# Designing a minibinder against a carbohydrate-binding domain-containing protein

The target is a carbohydrate-binding domain-containing protein from an Oscillospiraceae bacterium.

Target sequence: MNITTTSLYNLTSAEVEFSACEDTVKIKVPDHDEGFGIIVKNNATTDGTVIIKGGNSVLAMGDMAVDVKKGSETLINLKDTGRFKNVHGEDAGYIVLNISGVTSSSIELFAFGL

Starting binder sequence: GRRITKEDFERIRPFARKVLDKLIEKGRVHLVIEDGDLDEDAKAYVLAMLASKGILDEELEKLIKEYQ

Predicted complex (target, then binder):
């Protein structure tokens, strides 16, 4: 599934809506240097993992696995989006997430920029 | 979804970091890849969380008073 980043700054209003995940989620990352965050809600009864895939630029440093505790919210702050952002191929301009350890639709996420 | 306005941002701005810190301290929220200043992220996170729970109006006022 593909999602876009919602700007929560410099708008008169913004809709906050969490999206139920699929096994793979692709997030369009803004080009500017504003902050980027992801809020993950784990609605499952078991812990899960959000894997932030390493990008394909020279800044890439491989995947990062983020534990998402059952019945909780996790704020993921990607101050260094360069290590995860794709710059080549069909995923250019996107960060790719894989959901594992739980049924993916039990994970909801909201991506935002400042 | 819930709508967040510029007025909501201005209302939460002076308290957002304190509210976020209390939620982390209480184990209600987990923070990953924190680097440097989170003040802008804190207000965005708090507003998004409150909007998703349908408590942005009245309960936001109570929460701000509690965590000031």
């Amino acid at each position: 599934m593909n999602i876009t980043t919602t700007s929560l700054y410099n708008l008169t209003s913004a809709e906050v809506e969490f999206s139920a995940c699929e096994d793979t989620v692709k997030i369009k990352v803004p080009d500017h240097d504003e902050g980027f965050g992801i809020i993950v809600k784990n609605n499952a009864t078991t812990d899960g993992t959000v894997i932030i895939k390493g990008g394909n630029s020279v800044l890439a440093m491989g995947d990062m696995a983020v534990d998402v505790k059952k019945g909780s919210e996790t704020l993921i702050n990607l101050k260094d989006t360069g290590r995860f952002k794709n710059v080549h191929g069909e995923d250019a301009g996107y960060i790719v997430l894989n959901i594992s350890g739980v049924t993916s639709s039990s994970i909801e996420l909201f991506a935002f920029g400042l | 979804g819930r709508r967040i306005t510029k007025e909501d941002f201005e209302r939460i701005r002076p308290f957002a970091r304190k509210v976020l810190d209390k939620l982390i301290e209480k184990g209600r929220v987990h923070l990953v890849i924190e680097d440097g200043d989170l003040d802008e992220d804190a207000k965005a996170y708090v507003l998004a969380m409150l909007a998703s729970k349908g408590i942005l109006d009245e309960e936001l006022e109570k929460l701000i008073k509690e965590y000031q």

Nothing here rests on measurement; every structure and outcome is predicted.

## Round 1: H30T

The H30T variant is predicted to bind about as well as the starting design, which remains the current lead. In the binder's second strand, H30 rests against target K69 and T74, while its backbone hydrogen-bonds to target E73 and L75. Threonine trades that packing for a hydrogen bond to target S72, and the pose shifts. The backbone pairing survives, which may explain the tolerance.

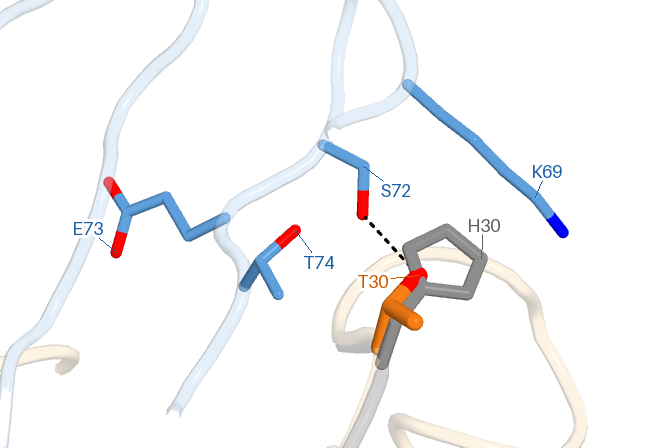
H30T beside target K69, S72, E73 and T74, with the old side chain gray, the new one orange and target residues blue. The close-ups each come from a single predicted structure, whose polar contacts are dashed; the discussion ignores those that don't recur across predictions.

## Round 2: K6W

Predicted binding after K6W is about the same, so lysine stays. Both residues, in the binder's first helix, form a backbone hydrogen bond with target T12. Tryptophan also lies against target Y9, but this aromatic contact apparently adds little.

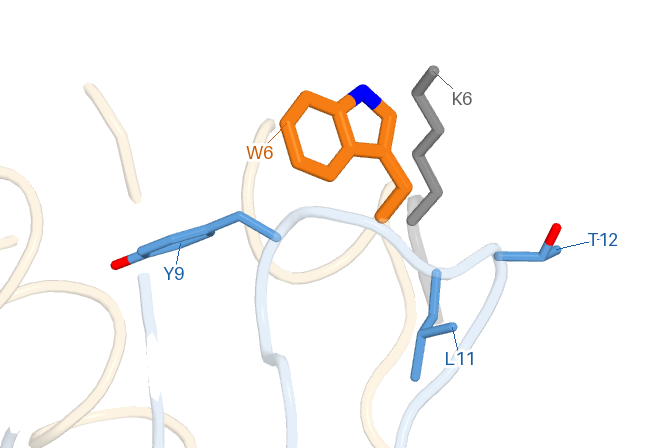
K6W with target Y9, L11 and T12.

## Round 3: I4L, V29T and I33L

Following I4L, V29T and I33L, the target is expected to be bound far worse than by the current lead, and all three are dropped. In the lead's strands, I4 contacts target A14 and V16, V29 grazes target E73, and I33 leans on target N77. The variant cannot be placed reliably, so contacts cannot identify the culprit.

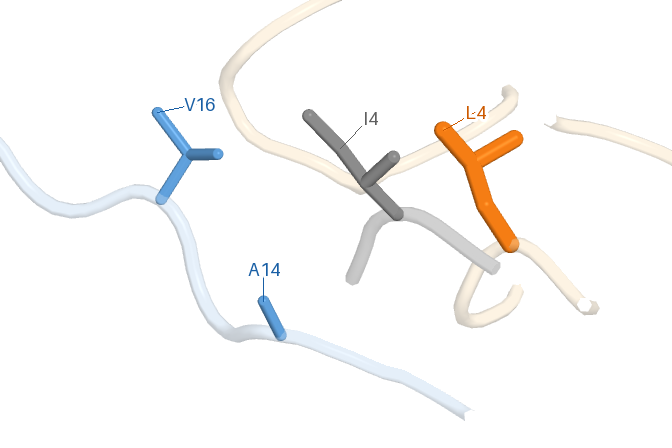
I4L near target A14 and V16, with the variant overlaid on the earlier pose.

## Round 4: R3Q, R28Y and H30L

With R3Q, R28Y and H30L, predicted binding underperforms the current lead, which stays. Beforehand, binder R3 hydrogen-bonds to target S13, binder loop residue R28 skims target E73, and binder H30 pairs with the target's strand. No dependable binding geometry emerges for the variant, and the three effects cannot be separated.

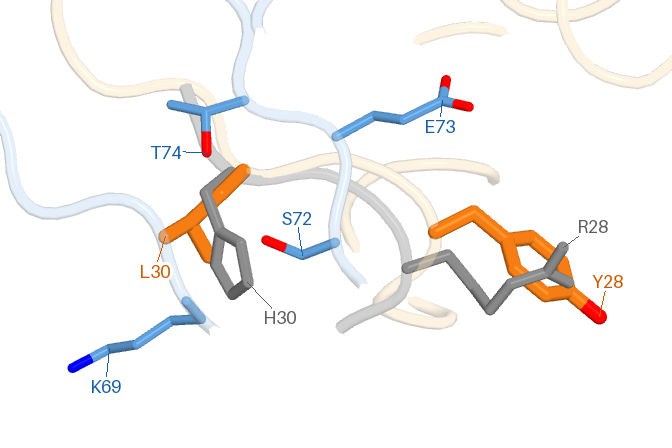
H30L and R28Y with target K69, S72, E73 and T74.

## Round 5: A44M

Computationally, the binder carrying A44M binds comparably to the current lead and is not adopted. In the binder's third helix, A44 nestles against target F112 and L114. Methionine finds no lasting partner, but neighboring binder Y45 picks up target L8 and L114 while losing L75. Gains and losses along the helix may roughly cancel.

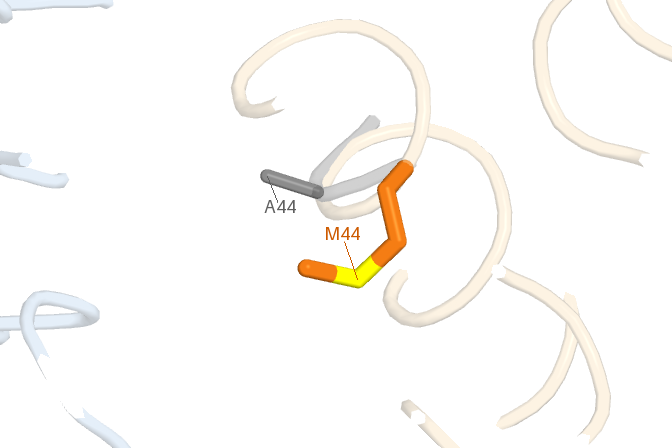
A44M, with the old binder overlaid on the new pose.

## Round 6: H30N

The H30N variant is expected to bind about as avidly as the current lead, so histidine remains. Asparagine keeps the backbone pairing and the contact with target T74, and hydrogen-bonds to target S72 as threonine does. The backbone seems to matter more here than the choice among these polar side chains.

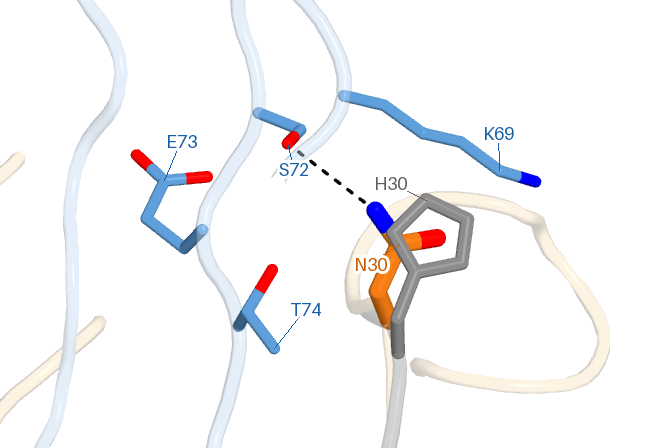
H30N with target K69, S72, E73 and T74.

## Round 7: I33S

Binding after I33S is predicted to be stronger, and this variant becomes the current lead. Isoleucine, in the binder's second strand, merely presses against target N77, whereas serine also hydrogen-bonds to it. A small hydroxyl plausibly suits this polar amide better than a branched hydrocarbon does. The gain comes despite losses elsewhere, including binder D41's hydrogen bond to the same asparagine.

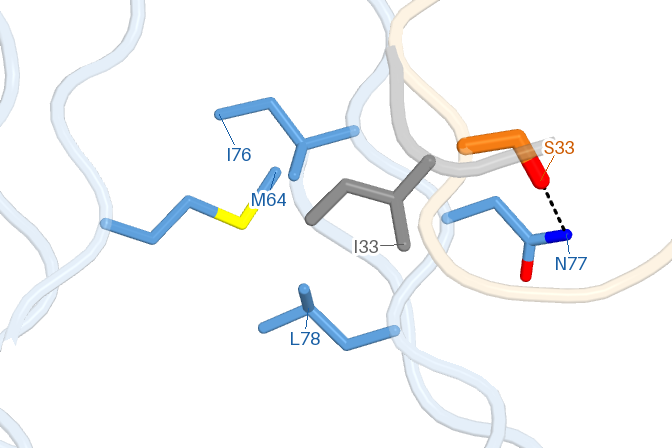
I33S with target M64, I76, N77 and L78.

## Round 8: R3S, V29P and S52E

Following R3S, V29P and S52E, the target is expected to be bound far worse, and the current lead stands. In that lead, R3 touches target A14, V29 brushes target E73 and L75, and S52 has no consistent partner. The variant yields no trustworthy pose. Proline could disrupt the binder's second strand, but this round cannot isolate it.

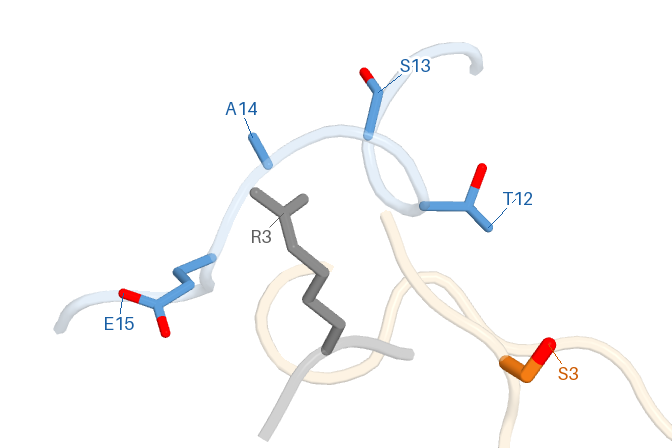
R3S near target T12, S13, A14 and E15, with the variant overlaid on the earlier pose.

## Round 9: G1S, D41V and S52E

With G1S, D41V and S52E, modelled binding outperforms the current lead, and all three are carried forward. Binder S1 hydrogen-bonds to target E15, which glycine hardly reaches, and binder R3 gains a salt bridge to that glutamate.

In the binder's third helix, D41 only grazes target Y9, whereas valine settles against target L75 and N77. Binder E52 reaches target F18. Removing a charge beside a leucine is chemically sensible, but no single mutation can take the credit.

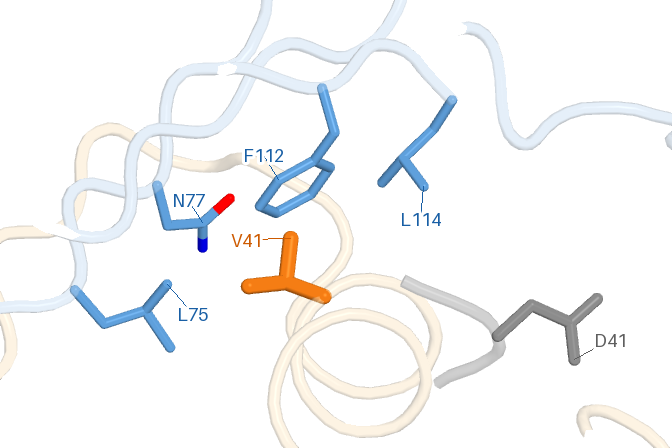
D41V with target L75, N77, F112 and L114, the old binder overlaid on the new pose.

## Round 10: V29P

Computationally, the binder carrying V29P binds very unfavorably compared with the current lead, so valine stays. Binder V29 now lies against target E73 and T74; proline scarcely reaches E73, and binder H30 loses target K69. Valine favors strands, while proline restricts the backbone and lacks an amide hydrogen. It probably distorts this strand, and may contribute to the loss in round 8.

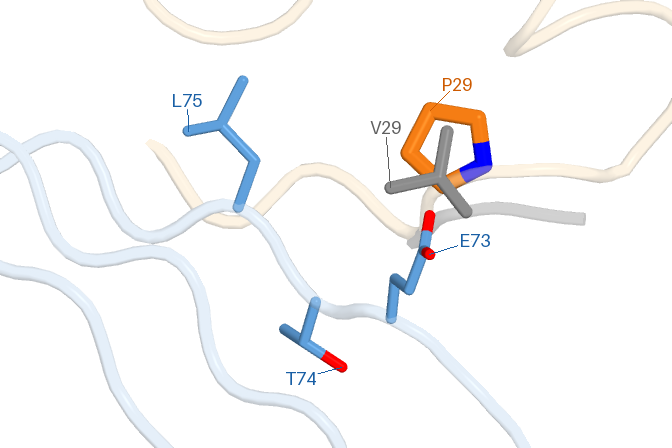
V29P with target E73, T74 and L75.

## Round 11: V41N

The V41N variant is predicted to bind far less avidly than the current lead and is discarded. Asparagine gives up target L75, touches target G35 and F112, and hydrogen-bonds to target N77 and the backbone of F36. These bonds presumably fail to repay the cost of burying a polar amide and losing valine's hydrophobic contact.

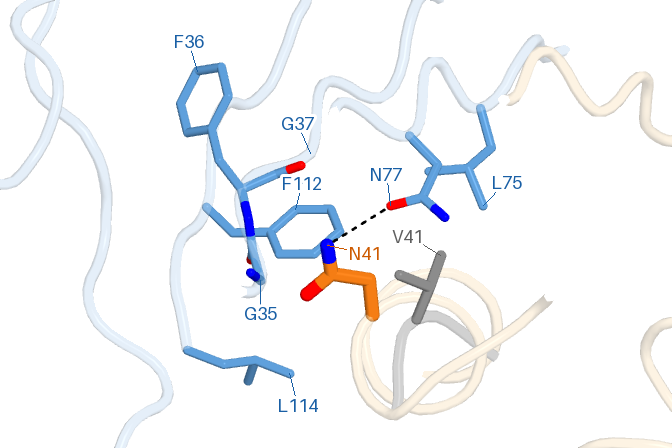
V41N with target G35, F36, L75, N77 and F112.

## Round 12: K43A

Predicted binding after K43A is stronger, making this variant the current lead. Neither residue, in the binder's third helix, touches the target consistently, although binder L38 regains contact with target N77. Direct contacts do not explain the gain; alanine may help by steadying the helix.

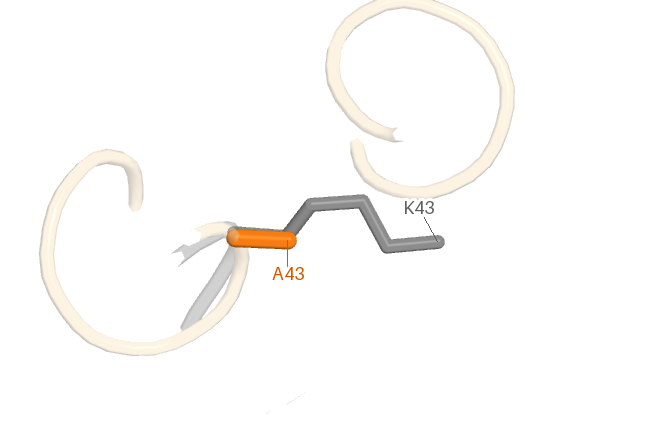
The binder's K43A mutation in close-up.

## Round 13: E52P

Following E52P, the target is expected to be bound worse than by the current lead, so glutamate stays. Binder E52 lies against target F18 and forms a salt bridge with target K41. Proline loses both interactions and may also strain the third helix.

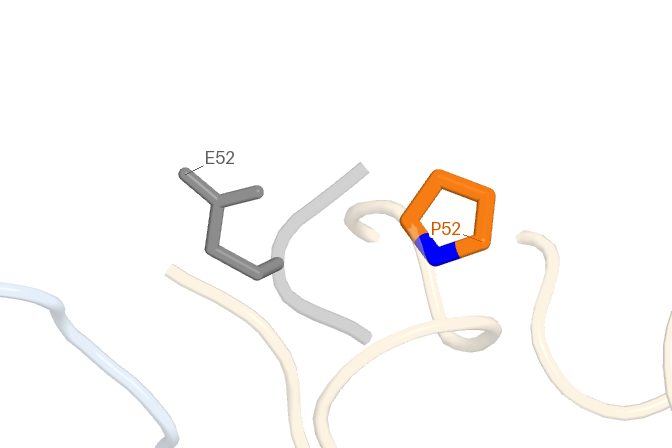
E52P, with the old binder overlaid on the new pose.

## Round 14: S33L

The S33L variant's predicted binding falls far short of the current lead's, and serine is retained. Leucine touches target M64, N77 and L78 and bonds to N77 through its backbone, but has no hydroxyl to offer. Next door, binder E34 loses its backbone pairing with target N77, its packing against L78 and its salt bridge with R83. The extra bulk seems to dislodge this loop.

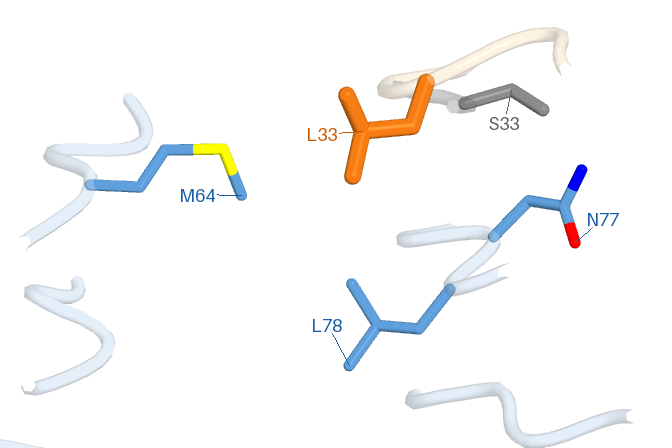
S33L with target M64, N77 and L78.

## Round 15: L31M, E34M and A51L

Computationally, the binder carrying L31M, E34M and A51L binds much less favorably than the current lead, and none is kept. Binder M31 still contacts target L75. Binder M34 reaches target F84 but forfeits the salt bridge with R83, and binder L51 only skims target V16, where alanine fits closely. Lost charge pairing and excess bulk are both plausible causes, though neither is isolated.

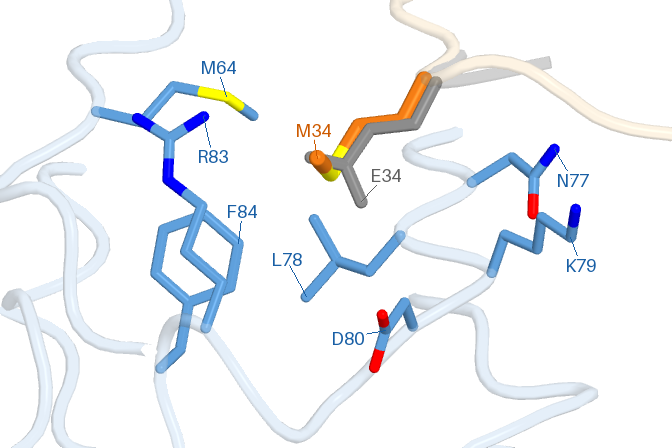
E34M with target N77, L78, R83 and F84.

## Round 16: A44F

The A44F variant is predicted to bind less avidly than the current lead, so alanine stays. Phenylalanine keeps target F112 and adds L8, but binder V32 loses target I76, and binder E52 comes close to the like-charged target E73. The rigid ring may force an unhelpful adjustment that flexible methionine avoids.

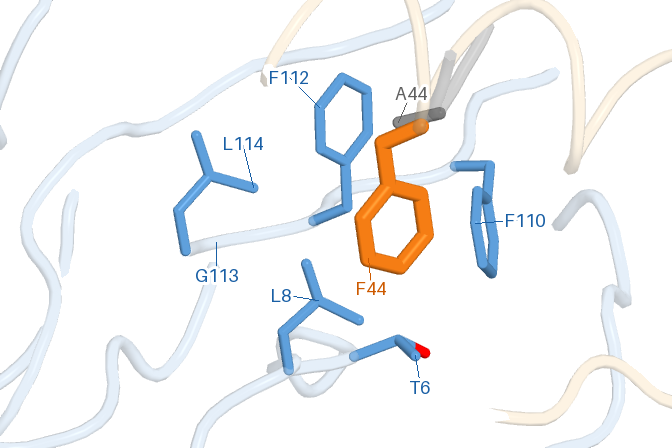
A44F with target L8, F110, F112 and L114.

## What the predictions favor

The best design is the lead from round 12, carrying G1S, I33S, D41V, K43A and S52E. It is predicted to bind far better than the starting design, with a confidently modelled interface.

Final binder sequence: SRRITKEDFERIRPFARKVLDKLIEKGRVHLVSEDGDLDEVAAAYVLAMLAEKGILDEELEKLIKEYQ

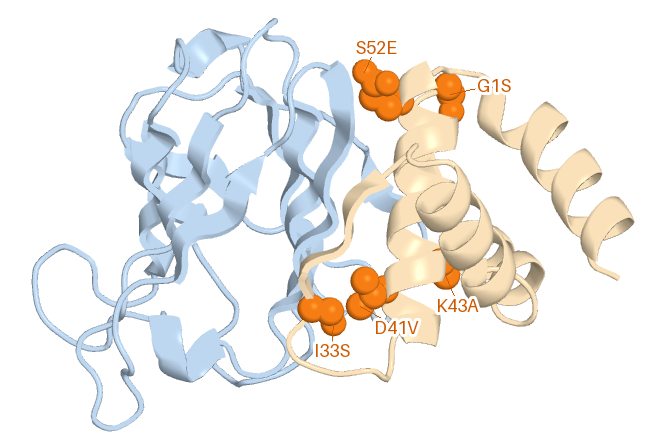
The final complex, with the target pale blue, the binder pale orange and side chains that differ from the start as orange spheres.

The predictions favor backbone pairing along two stretches: binder R2, I4 and K6 with target V16, A14 and T12, and binder H30, V32 and E34 with target E73, L75 and N77. Binder position 6 tolerates tryptophan, and position 30 tolerates threonine or asparagine. The preferred binder has strand-forming valine at 29, a small hydrogen-bonding residue at 33 and, less certainly, an acid at 34 facing target R83.

The binder's third helix covers a largely hydrophobic surface that includes target V16, F18, L75, F110, F112 and L114. Here the models favor compact, nonpolar valine at binder position 41, alanine at 43, 44 and possibly 51, and glutamate at 52 to meet target K41. They disfavor proline at binder positions 29 and 52, leucine at 33, asparagine at 41 and phenylalanine at 44, even where the replacement makes new contacts of its own.